The target is shikimate kinase from Cellvibrionaceae, an enzyme of the pathway that leads to aromatic amino acids. The site combines its acidic C-terminal helix with a nearby helix end and loop.

Target sequence: MSECYKNSLILVGMPGAGKSTIGLLLAKHLAKDFVDTDLLIQLRAGKTLDDILREQGYLKLRALEEEVLLATDYPNHVIATGGSAVYSDKGMQHLKQFGPVVFLDVTQAELEQRIHNMETRGIAKHPSQSFSDLFLERRDLYMRYADVIIDGNHKTLDQLADEIIYWEAENYAAMDA

Starting 79-residue minibinder: MADILALYRASRTKKEFFRAIFRLIEALPEEAPSEREKEISRDYLYRILRLRRAAPSREAFEREARRAYGDYRAALRAQ

The two are predicted to dock like this:
């Protein structure tokens, strides 16, 4: 089971990219379990991400995130990661043992349209950093870890899910060949 | 809806079969008469993909695919 189970999918992308929503749909269609690592952070801390951020700062939030990522052992899952997971190289290398990384690539303009209450979302960034600066910084990191980049703009949830599952099916069939 | 068993029998590999099923999924926005029917059809086709991965034999796949088709038809009637 352990050494042959690269059968999970890891979703990365900015807040607002739709990782949890798409992840649940993928898990349904692929008959996999689902985990949202942001929820695991909240469980570990006993607090919301926003509370952690306000009370302890973004670096502490990222440190808790790294601990959660390293503790994860989730074969046959769709794993929705937090937007800042990619700051932890150790965490990302650990997750990649379970399967490929899918980057849901959504433009800054589209993300800004989707996110209504940015200041209460628990986005782990320096308070003085603009969303634009954050987007550029993180996009480079998502690109670094991605095994596949999926354009998340101007598509329905079904279209996005179908595209990801098609890629996964091609990867699966190649392994079975 | 295309004849899944005919597609299965015509396909030489899992990859060929998966590609055939994804062509059907891709066509749903243009061919299905309603959003509800698109969803029922999508669920059926994804079930077929899962069955192709899991079935231990040709006979098992064909049996389960026939059951999936029956369930699909029943769901269409219930809408």
């Amino acid at each position: 089971m352990s050494e042959c189970y690269k059968n999970s999918l890891i979703l990365v992308g900015m807040p607002g990219a739709g990782k949890s929503t798409i992840g649940l749909l993928l898990a349904k269609h692929l008959a996999k379990d689902f985990v949202d690592t942001d929820l695991l952070i909240q469980l570990r801390a006993g607090k919301t991400l926003d509370d952690i951020l306000r009370e302890q700062g973004y670096l502490k939030l990222r440190a808790l995130e790294e601990e959660v990522l390293l503790a994860t052992d989730y074969p046959n899952h769709v794993i929705a990661t937090g937007g800042s997971a990619v700051y932890s190289d150790k965490g990302m290398q650990h997750l990649k043992q379970f399967g490929p990384v899918v980057f849901l690539d959504v433009t800054q303009a589209e993300l800004e349209q989707r996110i209504h209450n940015m200041e209460t979302r628990g986005i782990a960034k320096h308070p003085s950093q603009s969303f634009s600066d954050l987007f550029l910084e993180r996009r480079d990191l998502y690109m670094r870890y991605a095994d596949v980049i999926i354009d998340g703009n101007h598509k329905t949830l079904d279209q996005l899910a179908d595209e990801i599952i098609y890629w996964e099916a091609e990867n699966y069939a190649a392994m079975d060949a | 809806m295309a004849d899944i068993l005919a597609l299965y029998r015509a396909s030489r590999t899992k990859k060929e079969f998966f590609r055939a099923i994804f062509r059907l999924i891709e066509a749903l926005p243009e061919e299905a008469p309603s959003e509800r029917e698109k969803e029922i059809s999508r669920d059926y086709l994804y079930r077929i993909l899962r069955l192709r991965r899991a079935a231990p034999s040709r006979e098992a796949f064909e049996r389960e695919a026939r059951r999936a088709y029956g369930d699909y038809r029943a769901a269409l009637r219930a809408q």

The binder meets the site with helices 2 and 3. All structures and outcomes here are computed, and no experiment supports them. Each variant is built on, and compared with, the baseline, meaning the best design so far. Edits always refer to binder residues.

## Variant 1

With p.Glu39His/p.Arg53Phe, predicted affinity falls sharply. In the baseline, these helix 3 residues form salt bridges: Glu39 with target Lys28, and Arg53 with target Glu168. Arg53 also rests against target Tyr172. Neither replacement keeps the complementary charge, which may explain why the variant has no reliable pose.

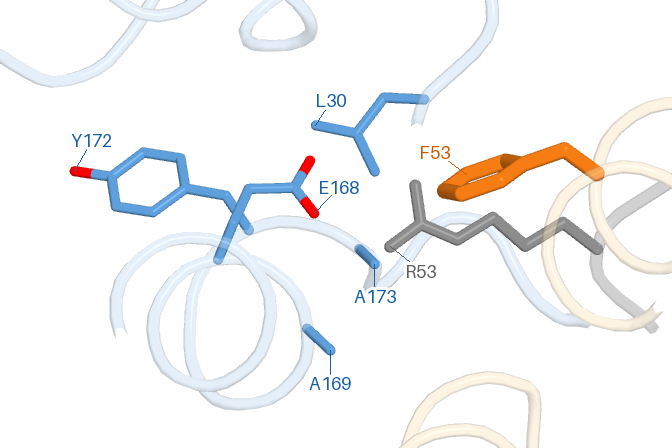
Position 53 in p.Arg53Phe near target Glu168 and Tyr172, with the old side chain gray, the new one orange and target residues blue. In every panel, a dashed line is a polar contact in that particular model; the discussion ignores those that don't recur across predictions.

## Variant 2

The predicted effect of p.Phe22Ile/p.Tyr46Trp is strongly negative. Phe22 on helix 2 lies against target Ile165, Tyr166 and Ala169, while Tyr46 on helix 3 touches target His29 and Ile165 and hydrogen-bonds to Asp162. Isoleucine covers less surface, and tryptophan is bulkier and lacks the hydroxyl. Either could spoil the fit, but the modelled complex is too uncertain to show how.

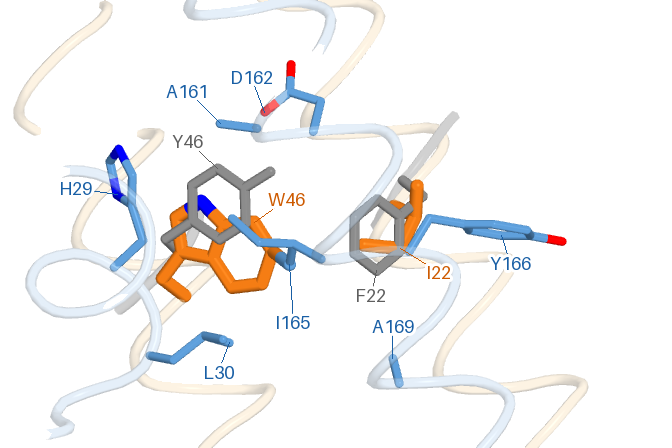
The p.Phe22Ile/p.Tyr46Trp edits among target His29, Asp162, Ile165, Tyr166 and Ala169.

## Variant 3

For p.Asp43Gln/p.Arg53Tyr, predicted affinity drops steeply. Asp43 on helix 3 pairs with target Lys28, and Arg53 with target Glu168. Glutamine and tyrosine can hydrogen-bond but are neutral, so both salt bridges are forfeited. No dependable binding mode emerges.

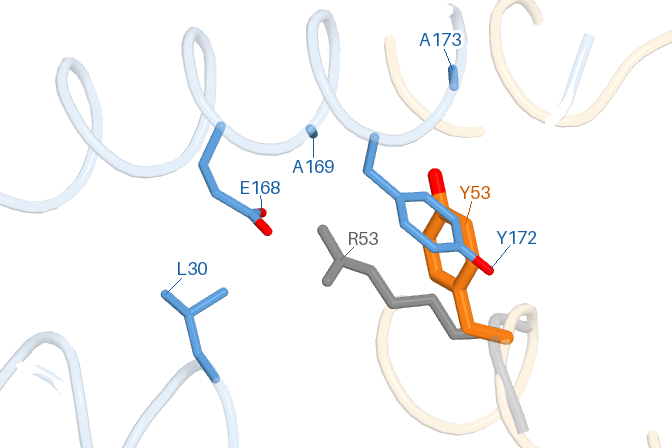
The p.Arg53Tyr edit, overlaid on the baseline pose, near target Glu168 and Tyr172.

## Variant 4

The pair p.Arg19Trp/p.Arg53Glu has a large negative predicted effect. Arg19 on helix 2 gives up its salt bridge to target Glu170, and position 53 would now present an acid to target Glu168. Lost attraction and added repulsion are plausible causes, although the binder's placement is unresolved.

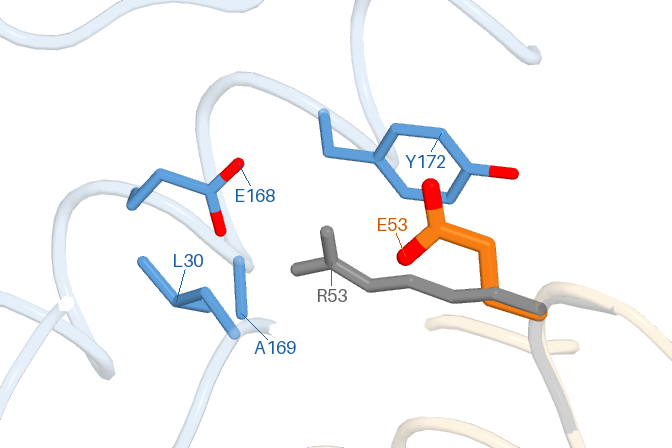
The p.Arg53Glu edit, overlaid on the baseline pose, beside target Glu168 and Tyr172.

## Variant 5

Predicted affinity falls far below the baseline with p.Arg19Gln/p.Ile25Phe. Glutamine lacks the charge that pairs Arg19 with target Glu170. Further along helix 2, Ile25 touches target Asp162, where a rigid ring may be hard to accommodate. Without a trustworthy pose, both explanations remain tentative.

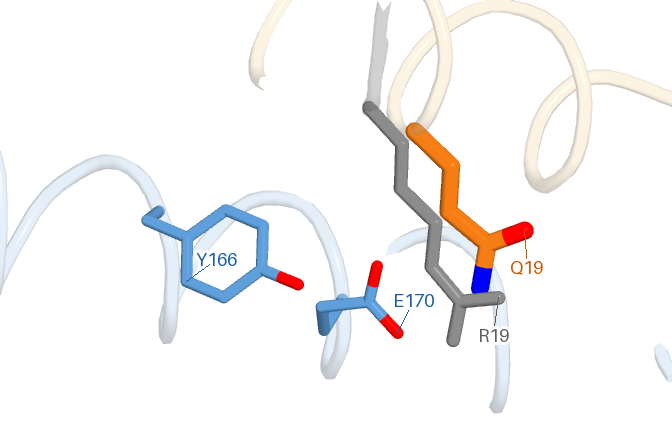
The p.Arg19Gln edit with target Tyr166 and Glu170.

## Variant 6

With p.Pro29Arg/p.Arg67Ala, predicted affinity rises. Pro29 on helix 2 has no lasting contact with the target, whereas Arg29 reaches target Gln159 and forms a salt bridge with Asp162. Binder Ile25 loses its contact with that aspartate. Position 67, on helix 4, stays off the interface. A new positive charge beside the acidic helix is the likelier cause, though the edits are not tested apart. Both enter the baseline.

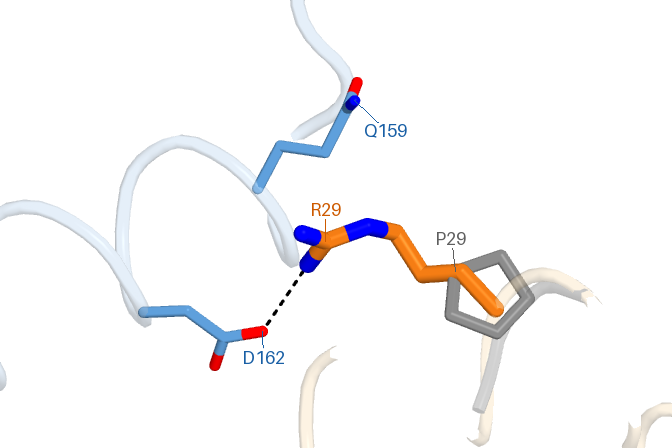
The p.Pro29Arg edit beside target Gln159 and Asp162.

## Variant 7

The predicted effect of p.Arg19Met/p.Tyr46His is heavily negative. Met19 leans on target Tyr166 but cannot replace the salt bridge to Glu170. His46 retains tyrosine's contacts with target His29 and Ile165 and its hydrogen bond to Asp162. The missing charge at 19 is the visible loss, but the smaller ring at 46 may also cost something.

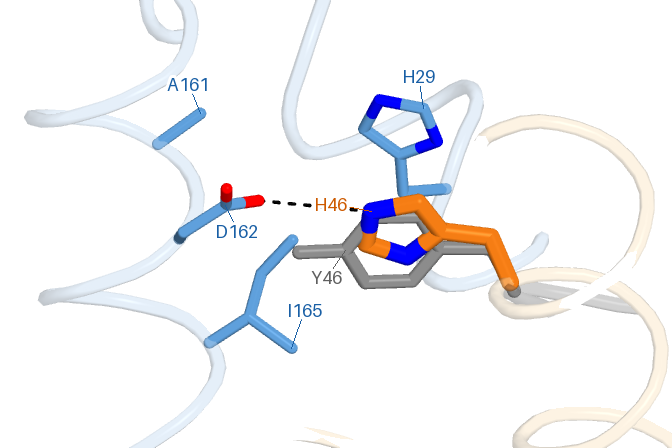
The p.Tyr46His edit near target His29, Asp162 and Ile165.

## Variant 8

Combining p.Arg42Tyr/p.Arg53Phe makes predicted affinity fall markedly. Arg42 on helix 3 forms salt bridges with target Asp158 and Asp162, and Arg53 with Glu168. The variant thus removes positive charge opposite both ends of the acidic helix. It has no credible pose, and the edits' separate contributions are unknown.

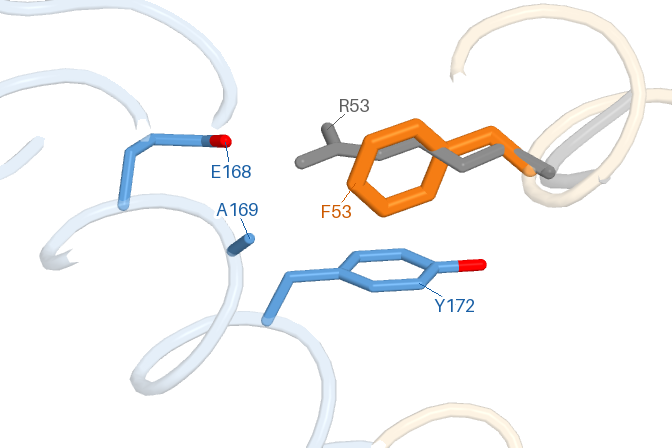
The p.Arg53Phe edit, overlaid on the baseline pose, with target Glu168, Ala169 and Tyr172.

## Variant 9

For p.Phe22Thr/p.Asp43His, the predicted effect is negative and large. Threonine is small and polar, probably a poor cover for target Ile165, Tyr166 and Ala169. Histidine at 43 lacks the negative charge that attracts target Lys28. The complex is too poorly defined to assign new contacts.

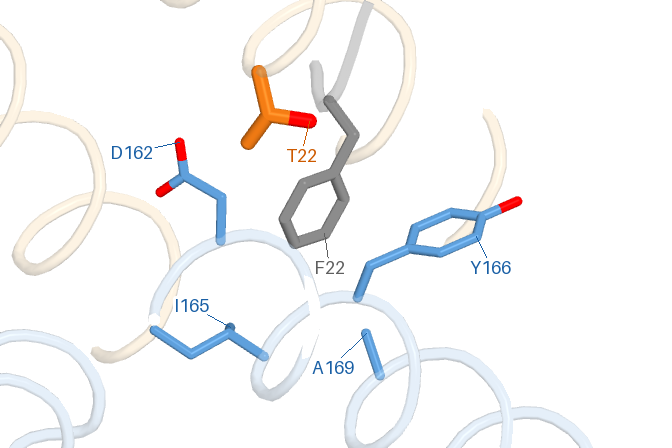
The p.Phe22Thr edit, overlaid on the baseline pose, facing target Ile165, Tyr166 and Ala169.

## Variant 10

Predicted affinity falls a long way with p.Arg42Lys/p.Tyr46Arg. Lys42 keeps the salt bridges to target Asp158 and Asp162. Arg46 pairs with the same acids and hydrogen-bonds to target His29, but loses tyrosine's contact with Ile165. Elsewhere, binder Lys15, Asp43 and Arg50 let go of target Ala173, Lys28 and Ala31, respectively. Extra charge pairing apparently does not compensate for the lost ring and the looser fit around it.

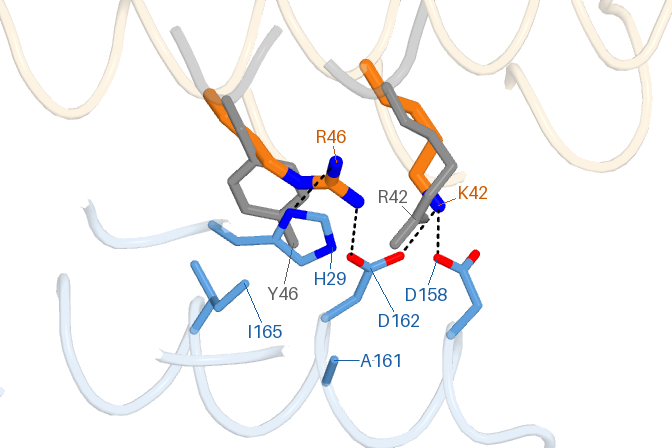
The p.Arg42Lys/p.Tyr46Arg edits near target His29, Asp158, Asp162 and Ile165.

## Variant 11

The predicted effect of p.Leu49Ile/p.Ala60Ser is positive. Neither position 49 on helix 3 nor position 60 on helix 4 holds a steady target contact, before or after. Other contacts shift: binder Lys15 hydrogen-bonds to the backbone of target Glu170, Phe22 reaches Asp162, and Arg53 reaches Leu30. Meanwhile, binder Lys14 and Phe18 leave target Tyr172, and Lys15 leaves Ala173. The binder may sit a little differently, but the contacts do not clearly explain the gain. Both edits are carried forward.

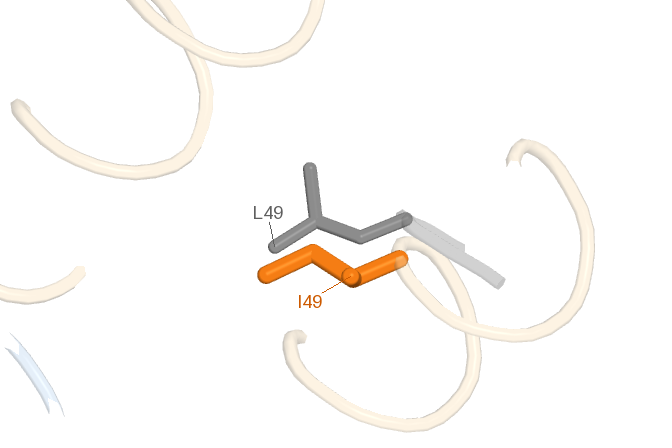
The p.Leu49Ile edit, with no target residue near enough to draw.

## Variant 12

With p.Ile25Leu/p.Arg42Tyr, predicted affinity goes up. Ile25 only grazes target Asp162, while Leu25 settles against it. Tyr42 gives up arginine's salt bridges but lies across target Asp158 and Asp162, hydrogen-bonding to the latter. Binder Lys38 now forms a salt bridge with Asp158, and Arg29 also touches that residue.

Neighboring basic residues seem to satisfy the acids while the ring improves the fit. In hindsight, this points to p.Arg53Phe as the problem in variant 8, although the baseline differed. Both new edits join the baseline.

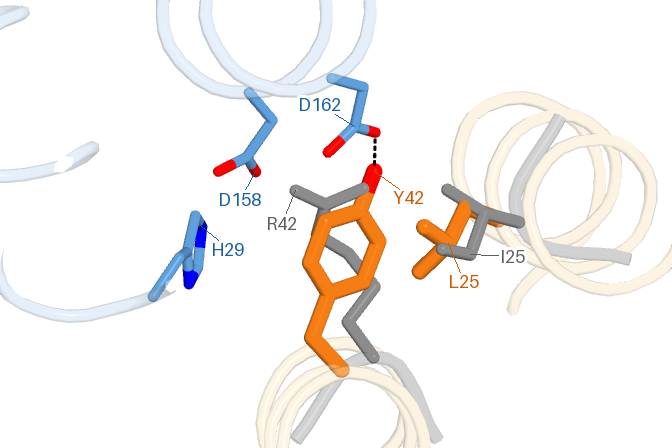
The p.Ile25Leu/p.Arg42Tyr edits with target His29, Asp158 and Asp162.

## Variant 13

The pair p.Leu25Ala/p.Arg50Leu sends predicted affinity sharply down. Alanine is probably too short to reach target Asp162. Arg50 on helix 3 runs along target His29, Leu30 and Ala31 and hydrogen-bonds to the His29 backbone, a bond leucine's side chain cannot make. The variant finds no convincing pose.

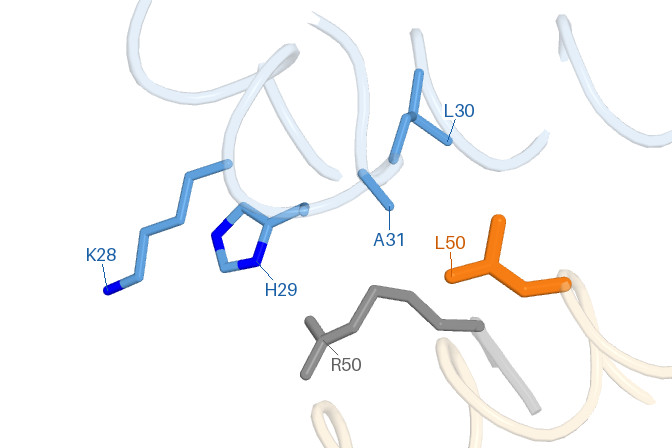
The p.Arg50Leu edit beside target His29, Leu30 and Ala31.

## Variant 14

For p.Phe18Leu/p.Tyr42Ser, the predicted effect is strongly negative. Leu18 on helix 2 still touches target Ala169, but Ser42 loses tyrosine's hold on Asp158 and Asp162. Binder Lys38 loses its salt bridge to Asp158, and Arg29 takes one up while leaving target Gln159. Arg50 also lies less closely against target His29. The gap left at 42 is the more evident cause, though the smaller residue at 18 may contribute.

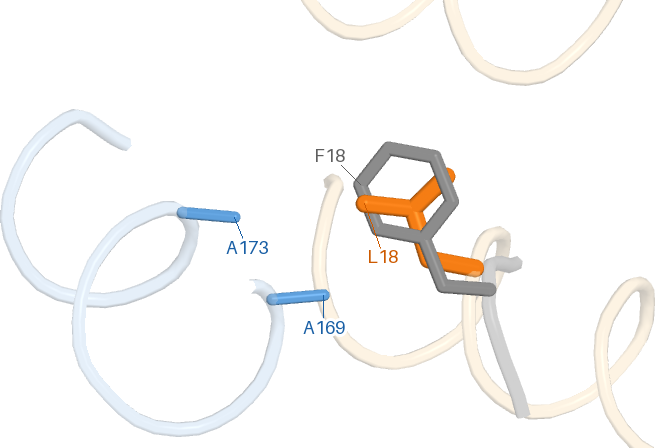
The p.Phe18Leu edit opposite target Ala169 and Ala173.

## Variant 15

Predicted affinity falls with p.Lys38Tyr/p.Tyr42His. On helix 3, Tyr38 replaces the salt bridge to target Asp158 with a hydrogen bond and close contact. His42 keeps the hydrogen bond to Asp162 but no longer lies across the two aspartates. Binder Leu25 and Arg29 lose contact with Asp162 and Asp158, respectively. Phe18 and Arg53 newly touch target Met175, which seemingly cannot offset the thinner coverage of the acids.

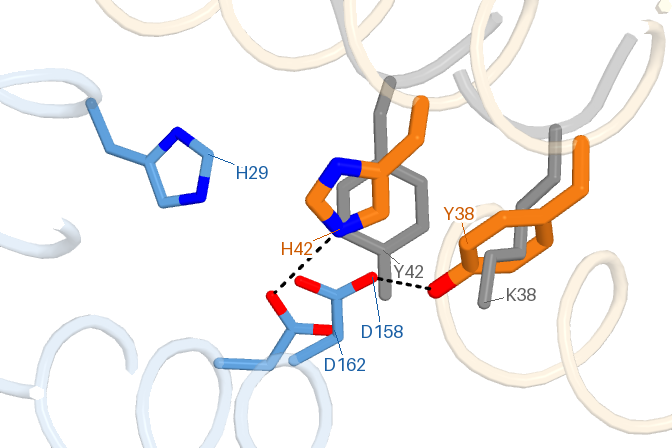
The p.Lys38Tyr/p.Tyr42His edits near target His29, Asp158 and Asp162.

## Variant 16

The predicted effect of p.Lys15Pro/p.Arg53Tyr is severely negative. Lys15 touches target Glu170 and hydrogen-bonds to its backbone; proline cannot donate that bond and may distort helix 2. Arg53 by now touches target Leu30 and pairs with Glu168 and Asp176, despite the like charge of Lys32 nearby. Tyrosine cannot preserve those salt bridges, and the binder's position becomes uncertain.

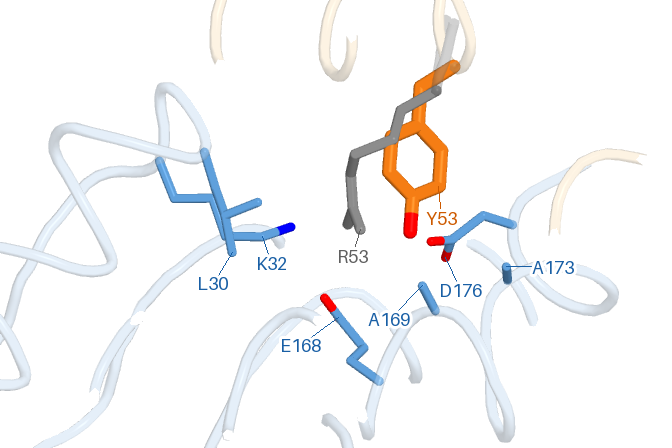
The p.Arg53Tyr edit, overlaid on the baseline pose, among target Leu30, Lys32, Glu168 and Asp176.

## Variant 17

With p.Phe22Ala/p.Arg53Lys, predicted affinity drops greatly. Alanine removes the ring that covers target Asp162, Ile165 and Tyr166. Lysine keeps the charge at 53 but may span target Glu168 and Asp176 less well than arginine's broad tip. No reliable pose results, and since losing the ring could suffice, lysine's own effect remains open.

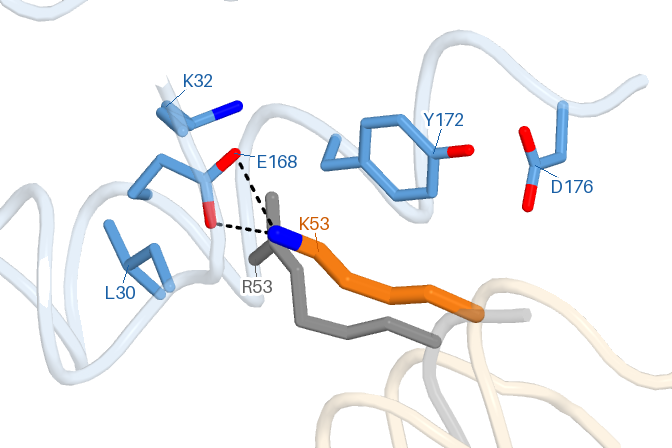
The p.Arg53Lys edit near target Lys32, Glu168 and Asp176.

## The resulting design

The best design is variant 12, which differs from the start by p.Ile25Leu/p.Pro29Arg/p.Arg42Tyr/p.Leu49Ile/p.Ala60Ser/p.Arg67Ala. Its predicted affinity is far higher, and its interface is modelled with confidence.

Final sequence: MADILALYRASRTKKEFFRAIFRLLEALREEAPSEREKEISYDYLYRIIRLRRAAPSRESFEREARAAYGDYRAALRAQ

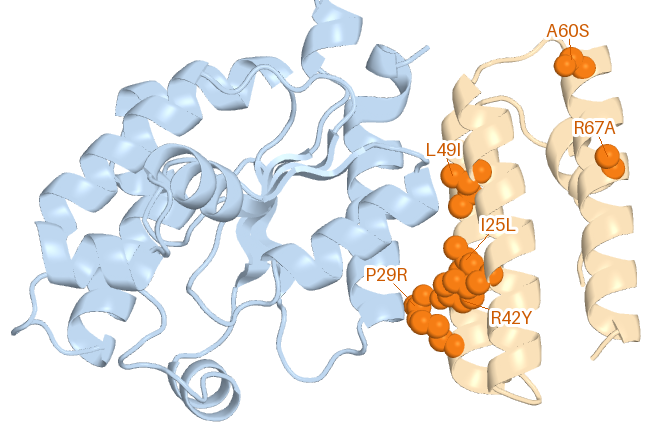
The whole final complex, with the target pale blue, the binder pale orange and side chains that differ from the start as orange spheres.

## What the target wants

The predictions favor an aromatic center ringed by long, positively charged side chains. Every edit is tested in a pair, so individual preferences are inferences.

At the center, binder Phe22 and Tyr46 cover target Ile165 and its neighbors, with Tyr46 also hydrogen-bonding to Asp162. Every variant replacing either has much lower predicted affinity, even when the replacement is another ring. Binder Phe18 extends the nonpolar contact to target Ala169.

Around target Asp158 and Asp162, the favored arrangement is binder Arg29 and Lys38 for charge, Leu25 for nonpolar contact, and Tyr42 for a broad ring with a hydrogen-bonding tip. A salt bridge from 42 appears dispensable in that setting. Further along, the predictions favor keeping binder Arg19 and Lys15 by target Glu170, and Arg53 between Glu168 and Asp176. Binder Arg50 holds the backbone of target His29.

The changes to avoid, as modelled, are neutral or acidic residues at 19 and 53, smaller side chains at 22 and 42, and extra charge bought at the expense of Tyr46. Variants that remove the acids facing target Lys28, shorten 25 and 50, or put proline at 15 also fare poorly, though their accompanying edits could account for that.